# Editing a minibinder against N-acylglucosamine 2-epimerase

The starting design is a 91-residue minibinder with four helices, laid against a mostly helical surface of N-acylglucosamine 2-epimerase from Callorhinchus milii. The structures and outcomes described here all come from prediction, and none has been measured at the bench.

Target sequence: CVSHRGFFTCLSQDGSCYDDLKYIWLQGRQVWTYCHLYRNVERFHTPEILNAAIKGGAFLLSHARVSPGSRKCAFVVRRGGAAVKVQRSMFSECFYVLAMDELWRVTGEERYKVRERD

Starting design: HHNLLLKYLPTATEEDWNKIRKVALDFLKLLIAAMKIIIDRYEAIEEAGGPDALSENERAQLAALKAAHKWLEDNIGVIDIDAVVRMLVQH

In silico complex, binder last:
């Protein structure tokens, strides 16, 4: 990432060789983006955008954490939720929290509320 | 997956675009903060555990992350924000 184009390439990574793979930080980014647009841009304030954010949130609630009581998230899961890779970096956790915070602001639903110690 | 957002852009007004650009800028600021948290975590692991505390893969990731973080901090004021919008919309 030493140029404008190289930086954007680094941000655009996906699991294209493995269509079954979902990167948790990218799923979190997608949910955040939908919620932030829904809240701040009238053009995106639609049920379609909201529903997409909620579906992404449900996936994260069900599958992002490595176990129900853990703050640790997988880095990559399969489309059905099975963990493929876990790493010590906190990218998944950071974007999980950002996504949940936005969902909480948009919906008011307690299931998205992240505890303050997180 | 970001095809949903592409439906909304062709009819966006200039005012809509100003707000969308603000969203993209908010994302970049959050990304800078997230990168720093991750860098600080890895550096704490190295400080506590010495030279072998990180794997070769983790060390390479840390180096790339530090470079990306510094580039973004240095360039956020001149970045092509419309390209960031396109990246967020596509992904």
């Amino acid at each position: 990432c030493v140029s404008h184009r190289g930086f954007f390439t680094c941000l655009s990574q996906d699991g294209s060789c493995y269509d079954d793979l979902k990167y948790i930080w990218l799923q979190g980014r997608q949910v955040w983006t939908y919620c932030h647009l829904y809240r701040n841009v009238e053009r995106f304030h639609t049920p379609e955008i909201l529903n997409a954010a909620i579906k992404g949130g449900a996936f994260l609630l069900s599958h992002a954490r490595v176990s129900p009581g853990s703050r640790k998230c997988a880095f990559v899961v399969r489309r059905g939720g099975a963990a493929v890779k876990v790493q010590r970096s906190m990218f998944s956790e950071c974007f999980y929290v950002l996504a949940m915070d936005e969902l909480w602001r948009v919906t008011g639903e307690e299931r998205y509320k992240v505890r303050e110690r997180d | 997956h970001h095809n949903l957002l592409l439906k909304y852009l062709p009819t966006a007004t200039e005012e809509d675009w100003n707000k969308i650009r603000k969203v993209a800028l908010d994302f970049l600021k959050l990304l800078i903060a997230a990168m720093k948290i991750i860098i600080d975590r890895y550096e704490a692991i190295e400080e506590a555990g010495g030279p072998d505390a990180l794997s070769e893969n983790e060390r390479a990731q840390l180096a790339a992350l530090k470079a990306a973080h510094k580039w973004l901090e240095d360039n956020i004021g001149v970045i092509d924000i419309d390209a960031v919008v396109r990246m967020l919309v596509q992904h």

The binder's first helix sets L4, L5 and Y8 against a patch formed by the target's Y34, L37, F44 and I49. Its long second helix runs past the target's W32, F95 and F91, presenting V23, F27, L30, L31 and I38. The third and fourth helices cover the target's H4, F7, F8 and L11. Salt bridges join binder K7, D16 and E58 to target E48, R43 and R88, respectively.

Each variant is made from the best design so far and compared with it. Edits always name binder positions.

## L31I, Y42D and I45K

With L31I, Y42D and I45K, predicted affinity is much lower. Binder L31 reaches the target's F7, L11 and F95, whereas isoleucine, branched closer to the backbone, keeps only F95. Neither D42 nor K45 finds a lasting partner. A poorly filled hydrophobic patch is a plausible cause, though the three edits cannot be separated.

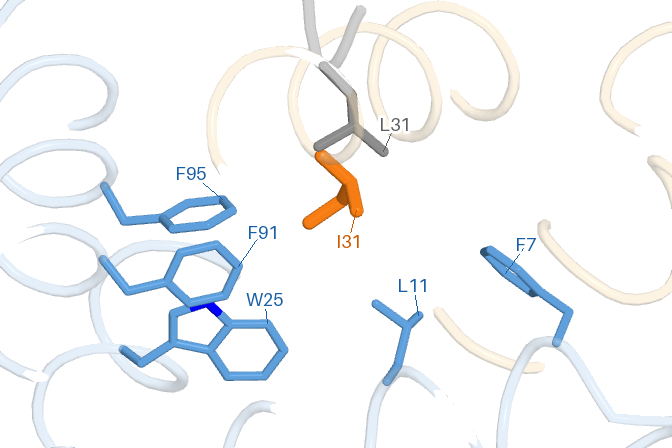
L31I beside target F7, L11 and F95, with the old side chain gray, the new one orange and the target's residues blue. Throughout, dashed lines are the polar contacts of just the one model drawn; only those that persist from model to model count as bonds in the text.

## D80N and M87A

Together, D80N and M87A come out behind in the prediction. The binder's loop loses the backbone hydrogen bond from position 80 to target H4. In the fourth helix, alanine is too short to replace methionine against target L11 and only grazes target R29. Either loss could matter.

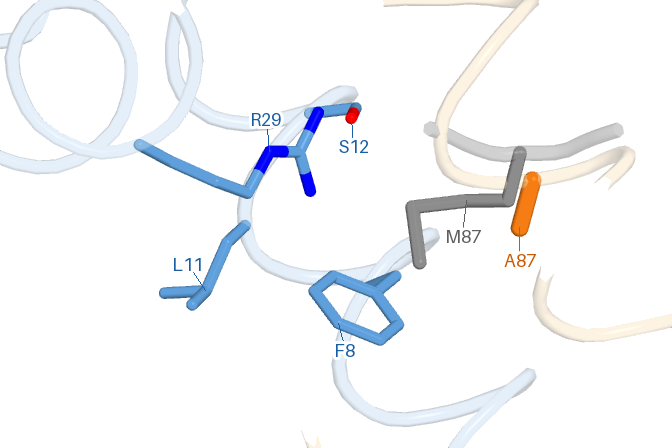
M87A with target F8, L11, S12 and R29.

## A12W, I38W and L54Q

The combination of A12W, I38W and L54Q underperforms in silico. Both tryptophans add contact: W12 meets target F44, and W38 adds target C94 to M90 and F91. Q54 stays unengaged. However, binder Y8 loses its hold on target T46 and I49, so the new bulk may come at the expense of an existing fit.

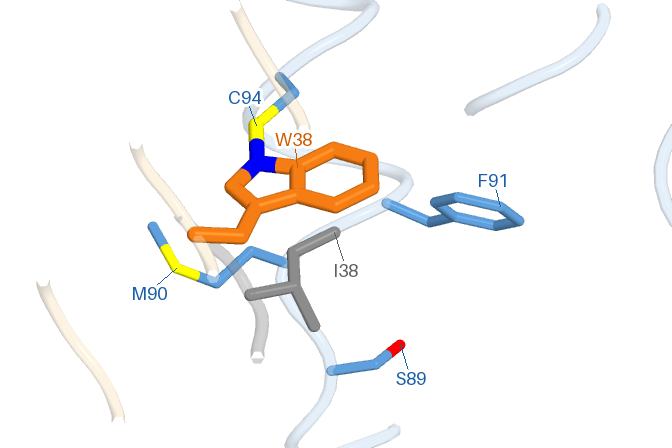
I38W with target M90, F91 and C94.

## L88E

L88E alone is predicted to weaken binding. This fourth-helix leucine lies against target R29, and glutamate keeps that contact while adding a salt bridge. Farther away, binder L5 loses target Y34 and L37, and binder D26 loses target W32. The new charge pair apparently does not repay those losses or the cost of shedding water.

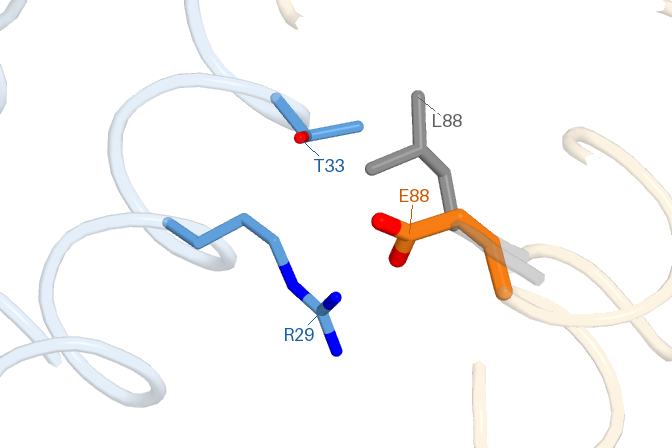
L88E with target R29 and T33.

## L4P

Predicted affinity is higher with L4P. Proline keeps leucine's contacts with target Y34, E48 and I49 and adds A52, while binder L5 gains target I49. Proline is often comfortable in a helix's first turn and may seat this end more snugly, although hydrogen bonds from binder Y8 and T11 to target T46 and R43 disappear. This becomes the best design so far.

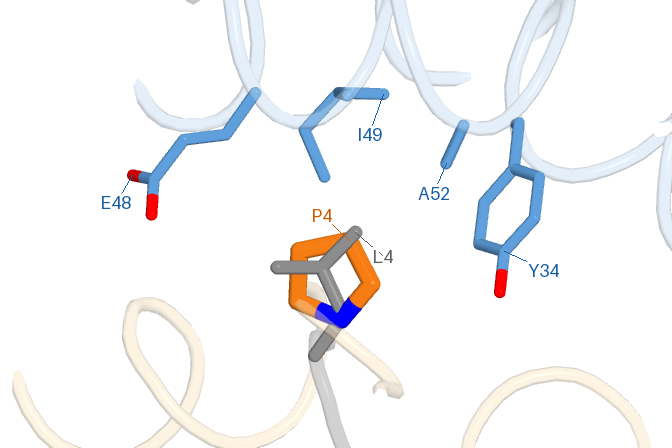
L4P with target Y34, E48, I49 and A52.

## N3Y

N3Y comes out behind in the prediction. The loop asparagine brushes target Y34, but tyrosine finds no lasting partner, and neighbouring P4 loses target I49 and A52. Some hydrogen bonds to target T46 and R43 return without rescuing the result. The larger ring may unsettle the start of the helix.

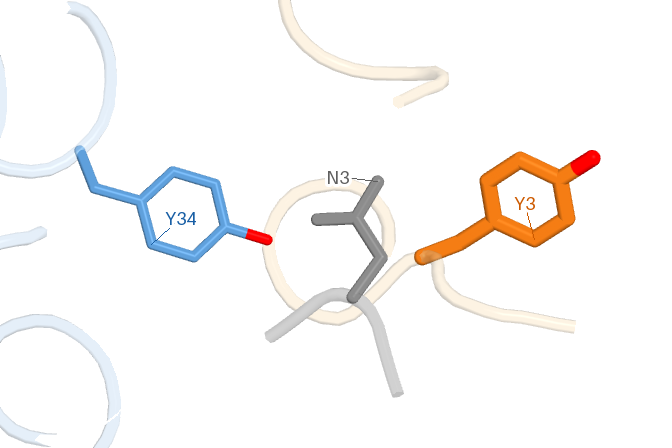
N3Y beside target Y34.

## A12I, L54F and E58K

A12I, L54F and E58K together lower predicted affinity. I12 gains contact with target R43 and F44, while F54, like the leucine before it, only skims target R88. E58K replaces a salt bridge to that arginine with a like charge, and binder D16 also loses its bridge to target R43. These lost pairs probably outweigh the added hydrophobic contact.

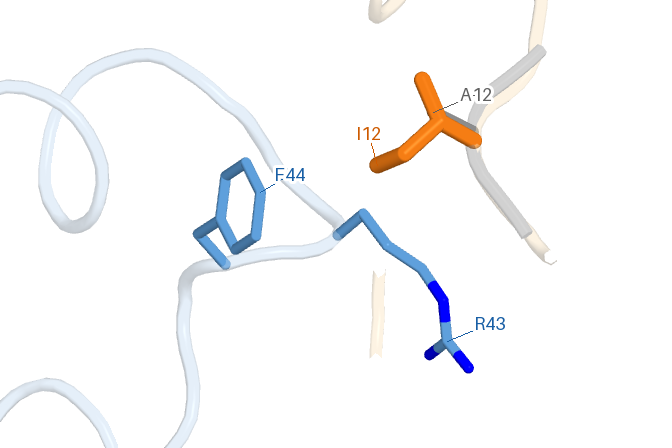
A12I with target R43 and F44.

## D16W

D16W underperforms by a wide margin in silico. The aspartate, early in the second helix, forms a salt bridge with target R43. Tryptophan removes the charge and demands far more room. The prediction cannot place this variant reliably, so the new contacts are unknown, but the result suggests that a small acidic residue suits the site.

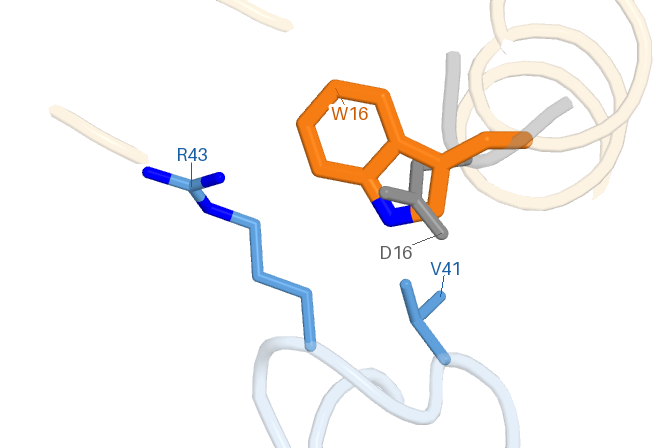
D16W with target V41 and R43.

## L30N and L65K

The pair L30N and L65K is predicted to strengthen binding. N30 stays against target W32 but gives up L98. In the third helix, K65 moves from target F91 to M90 and C94, where lysine's long hydrocarbon stem can supply nonpolar contact. Binder Y8 also forms hydrogen bonds to target R43 and T46. The contacts do not reveal which edit helps, and both are carried forward with P4.

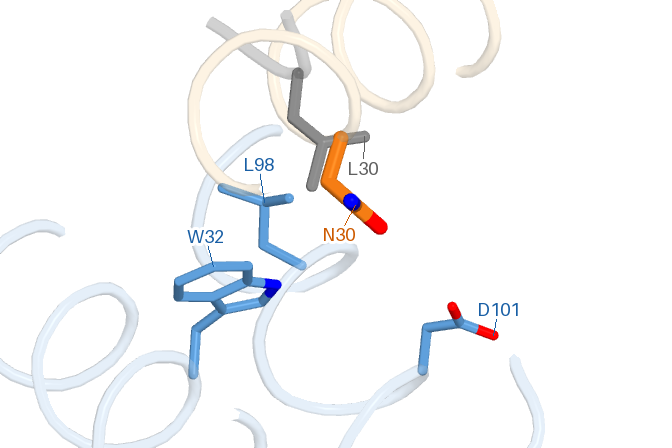
L30N with target W32, L98 and D101.

## P4L, A12G and I45E

With P4L, A12G and I45E, the design comes out ahead in the prediction. E45, on the second helix, forms a salt bridge with target R88, where isoleucine only grazed target R71. G12 gives up contact with target R43, which binder P10 now touches. Restored L4 meets target Y34 and E48 but lacks proline's contact with I49.

The salt bridge is an appealing explanation, though it is not isolated. Since proline helped on its own earlier, the return to leucine need not be a gain in itself. This variant is now the best design so far.

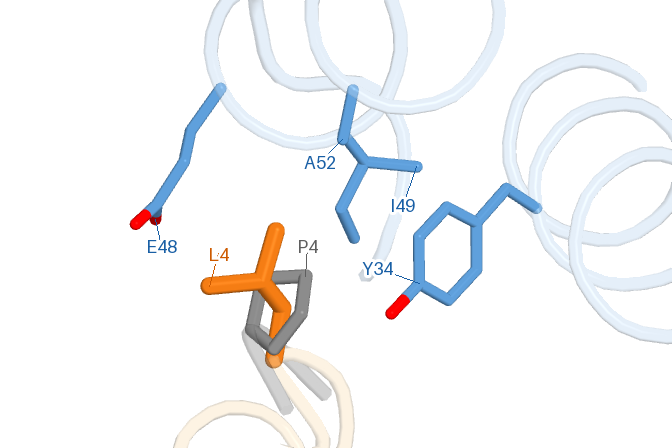
P4L with target Y34, E48, I49 and A52.

## H1V, L62V and W71Y

H1V, L62V and W71Y leave predicted affinity about the same. V1 remains free of the target, and V62 settles against target M90 as binder I39 loses it. Y71 keeps target H4, adding a hydrogen bond to it and contact with target F7. Either aromatic seems acceptable here, and the edits are not kept.

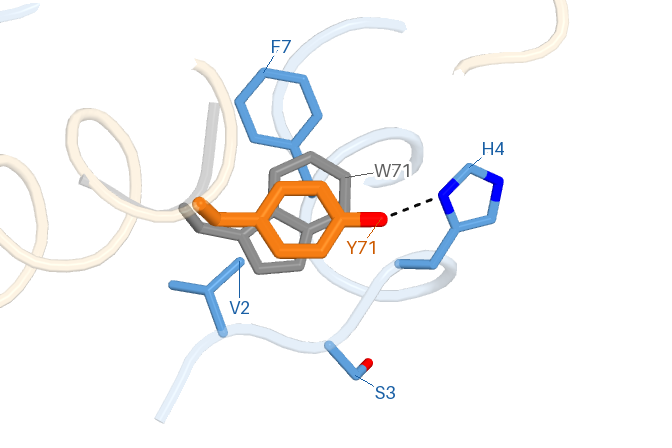
W71Y with target V2, S3, H4 and F7.

## F27Y and V84A

F27Y with V84A is predicted to weaken binding sharply. Y27 still touches target R29, W32 and F95, and A84 still touches target F8, but the binder sits differently: its N30 leaves target W32, and its L31 and A34 leave target L98. A hydroxyl with no evident partner, a smaller side chain at 84, or both may disturb the fit.

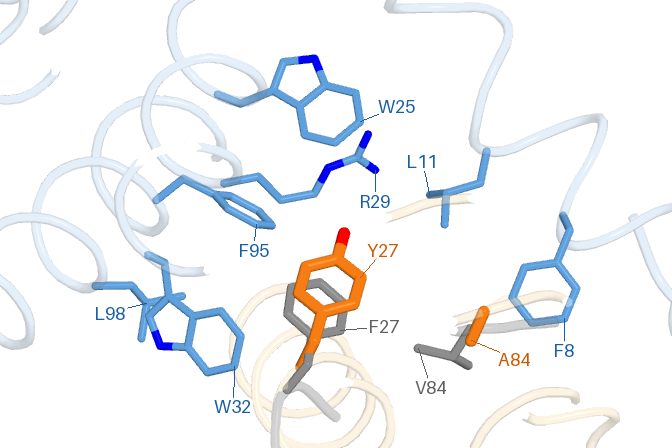
F27Y and V84A with target F8, R29, W32 and F95.

## I20Y and L31W

Predicted affinity falls with I20Y and L31W. Y20 keeps target F44 and adds a hydrogen bond to target R43, while W31 adds target F7 to L11, F95 and L98. Yet binder Y8 loses its hydrogen bonds to target T46 and E48. As with the earlier tryptophan pair, larger rings seem to gain locally while displacing Y8.

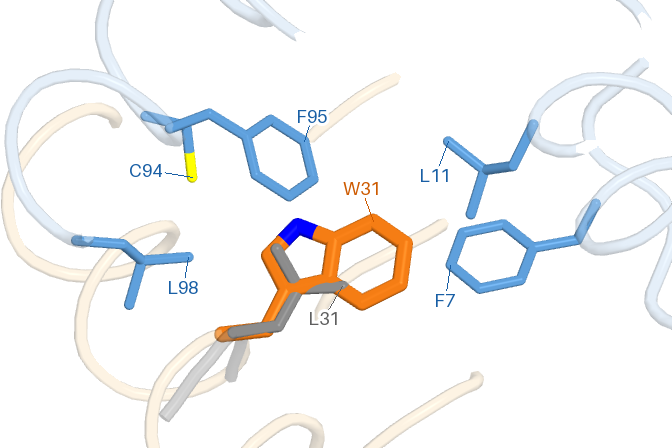
L31W with target F7, L11, F95 and L98.

## L31E and L72I

L31E and L72I come out far behind in the prediction. Glutamate retains only target F95 from leucine's hydrophobic surroundings, and I72 loses a faint contact with target F7. The binder repositions, and its F27 leaves target F95. Placing a charge among nonpolar side chains is the likelier problem, though L72I may contribute.

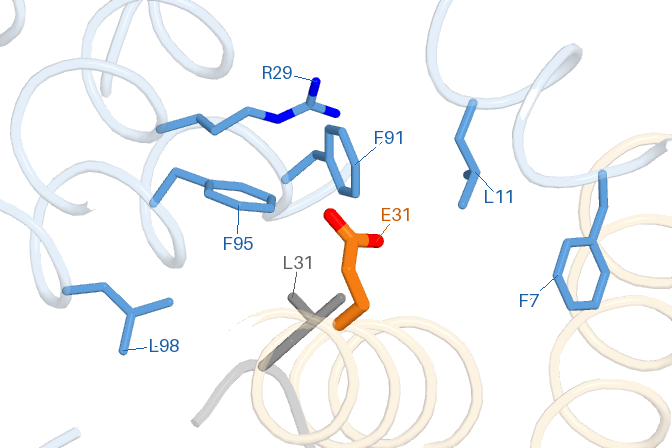
L31E with target F7, L11, F95 and L98.

## F27M and L72R

The variant carrying F27M and L72R underperforms badly in silico. M27 keeps the ring's partners and adds target F8, while R72 hydrogen-bonds to target T9 and the backbone of F7. The binder again moves, losing contacts from N30 to target W32 and from I38 to target E93 and C94. Phenylalanine's flat shape may help set the binder's position, but the arginine could also drive the change.

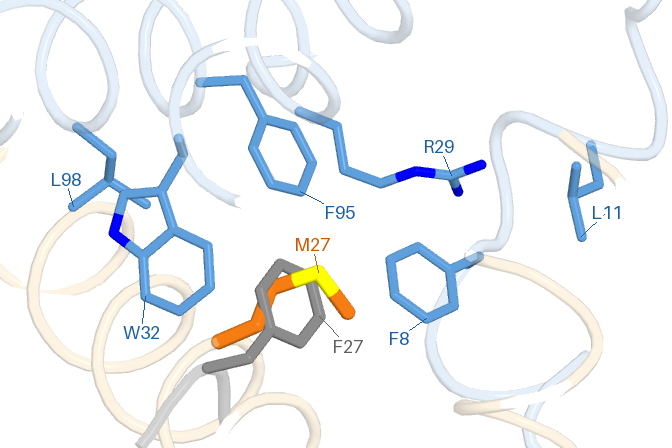
F27M with target F8, R29, W32 and F95.

## K19Y and I20L

K19Y and I20L make little difference to predicted affinity. Y19 lies against target V41 as lysine did, and L20 takes over isoleucine's contact with target F44. Preserving these nonpolar contacts appears sufficient, and the best design so far stands.

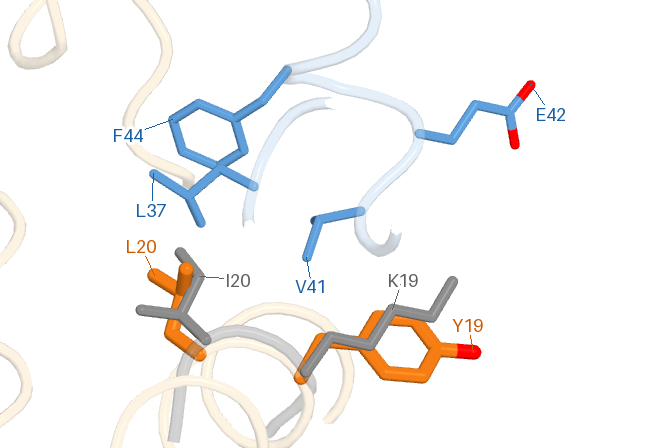
K19Y and I20L with target L37, V41 and F44.

## H1S

H1S is roughly neutral in the prediction. The terminal histidine has no stable partner, and serine merely brushes target S16. Like the earlier valine, it suggests that this position contributes little. The edit is not carried forward.

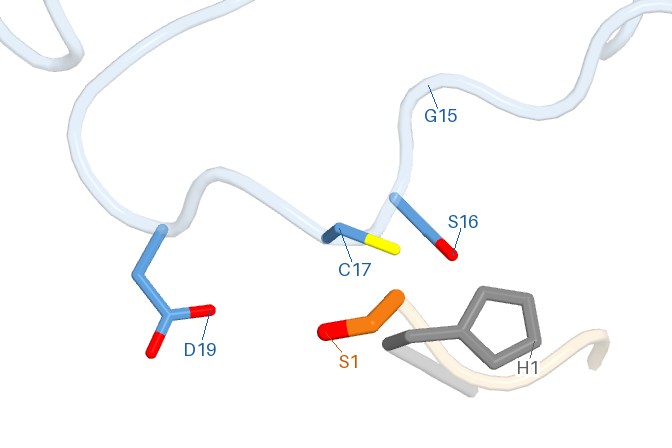
H1S near target G15, S16 and C17.

## L5A and I20E

For L5A with I20E, predicted affinity is far lower. Binder L5 fills the patch of target Y34, L37, F44 and I49, and binder I20 also rests against F44. Shrinking one and charging the other probably strips this patch of its hydrophobic cover. No dependable placement emerges for the variant, so its contacts cannot be read.

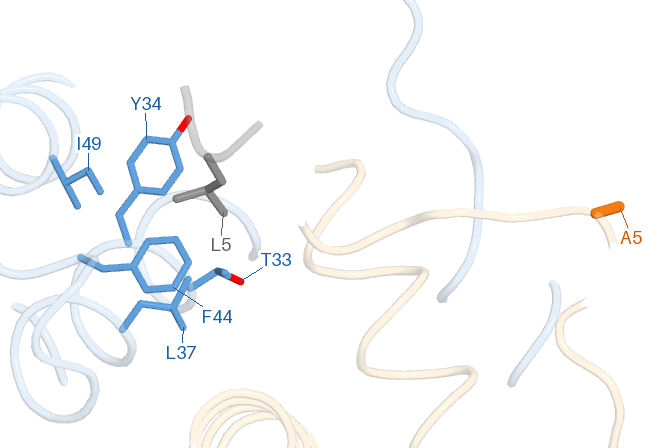
L5A, with the variant laid onto the earlier design's pose, beside target Y34, L37, F44 and I49.

## The resulting design

The best design overall comes from the P4L, A12G and I45E variant. It differs from the start by A12G, L30N, I45E and L65K, with position 4 back at leucine. Its predicted affinity is much higher than the starting design's, and its interface is modelled with confidence.

Final design: HHNLLLKYLPTGTEEDWNKIRKVALDFLKNLIAAMKIIIDRYEAEEEAGGPDALSENERAQLAAKKAAHKWLEDNIGVIDIDAVVRMLVQH

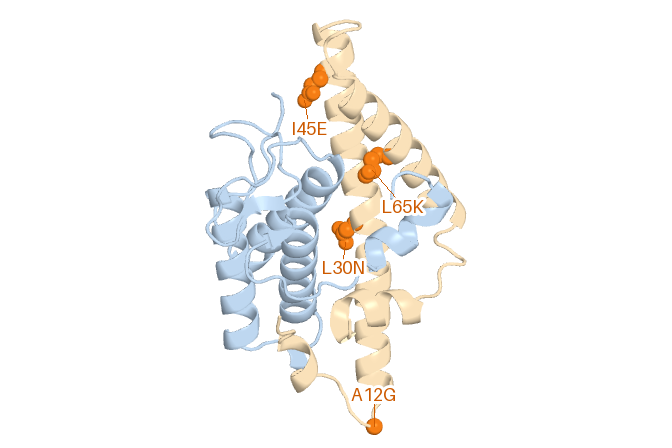
The whole final complex, with the target pale blue, the binder pale orange and side chains that differ from the start as orange spheres.

## What this target wants from a binder

The predictions favor closely fitted hydrophobic side chains on two patches. Around target F44, binder L5 and an isoleucine or leucine at 20 provide the cover, with Y8 hydrogen-bonding to target T46 and E48. Around target W32, L11, F95 and L98, they favor binder F27 and L31, supported by V84, M87 and L88 against target F8, L11 and R29. Every variant that changes 27 or 31 falls behind, although each carries other edits too.

The favored charges are acidic: binder D16 facing target R43, and E45 and E58 facing target R88. L88E shows that an added salt bridge need not help when it replaces a leucine already in contact. Binder N30 and K65 are favored as a pair, and glycine at 12 appears in the best design, whereas both variants with a larger residue there fall behind. Positions 1, 4, 19 and 71 seem to allow some choice.

The predictions argue against burying charge in the hydrophobic patches, shortening the side chains that fill them, removing the acidic partners of target R43 and R88, and adding bulk that gains local contact while displacing binder Y8.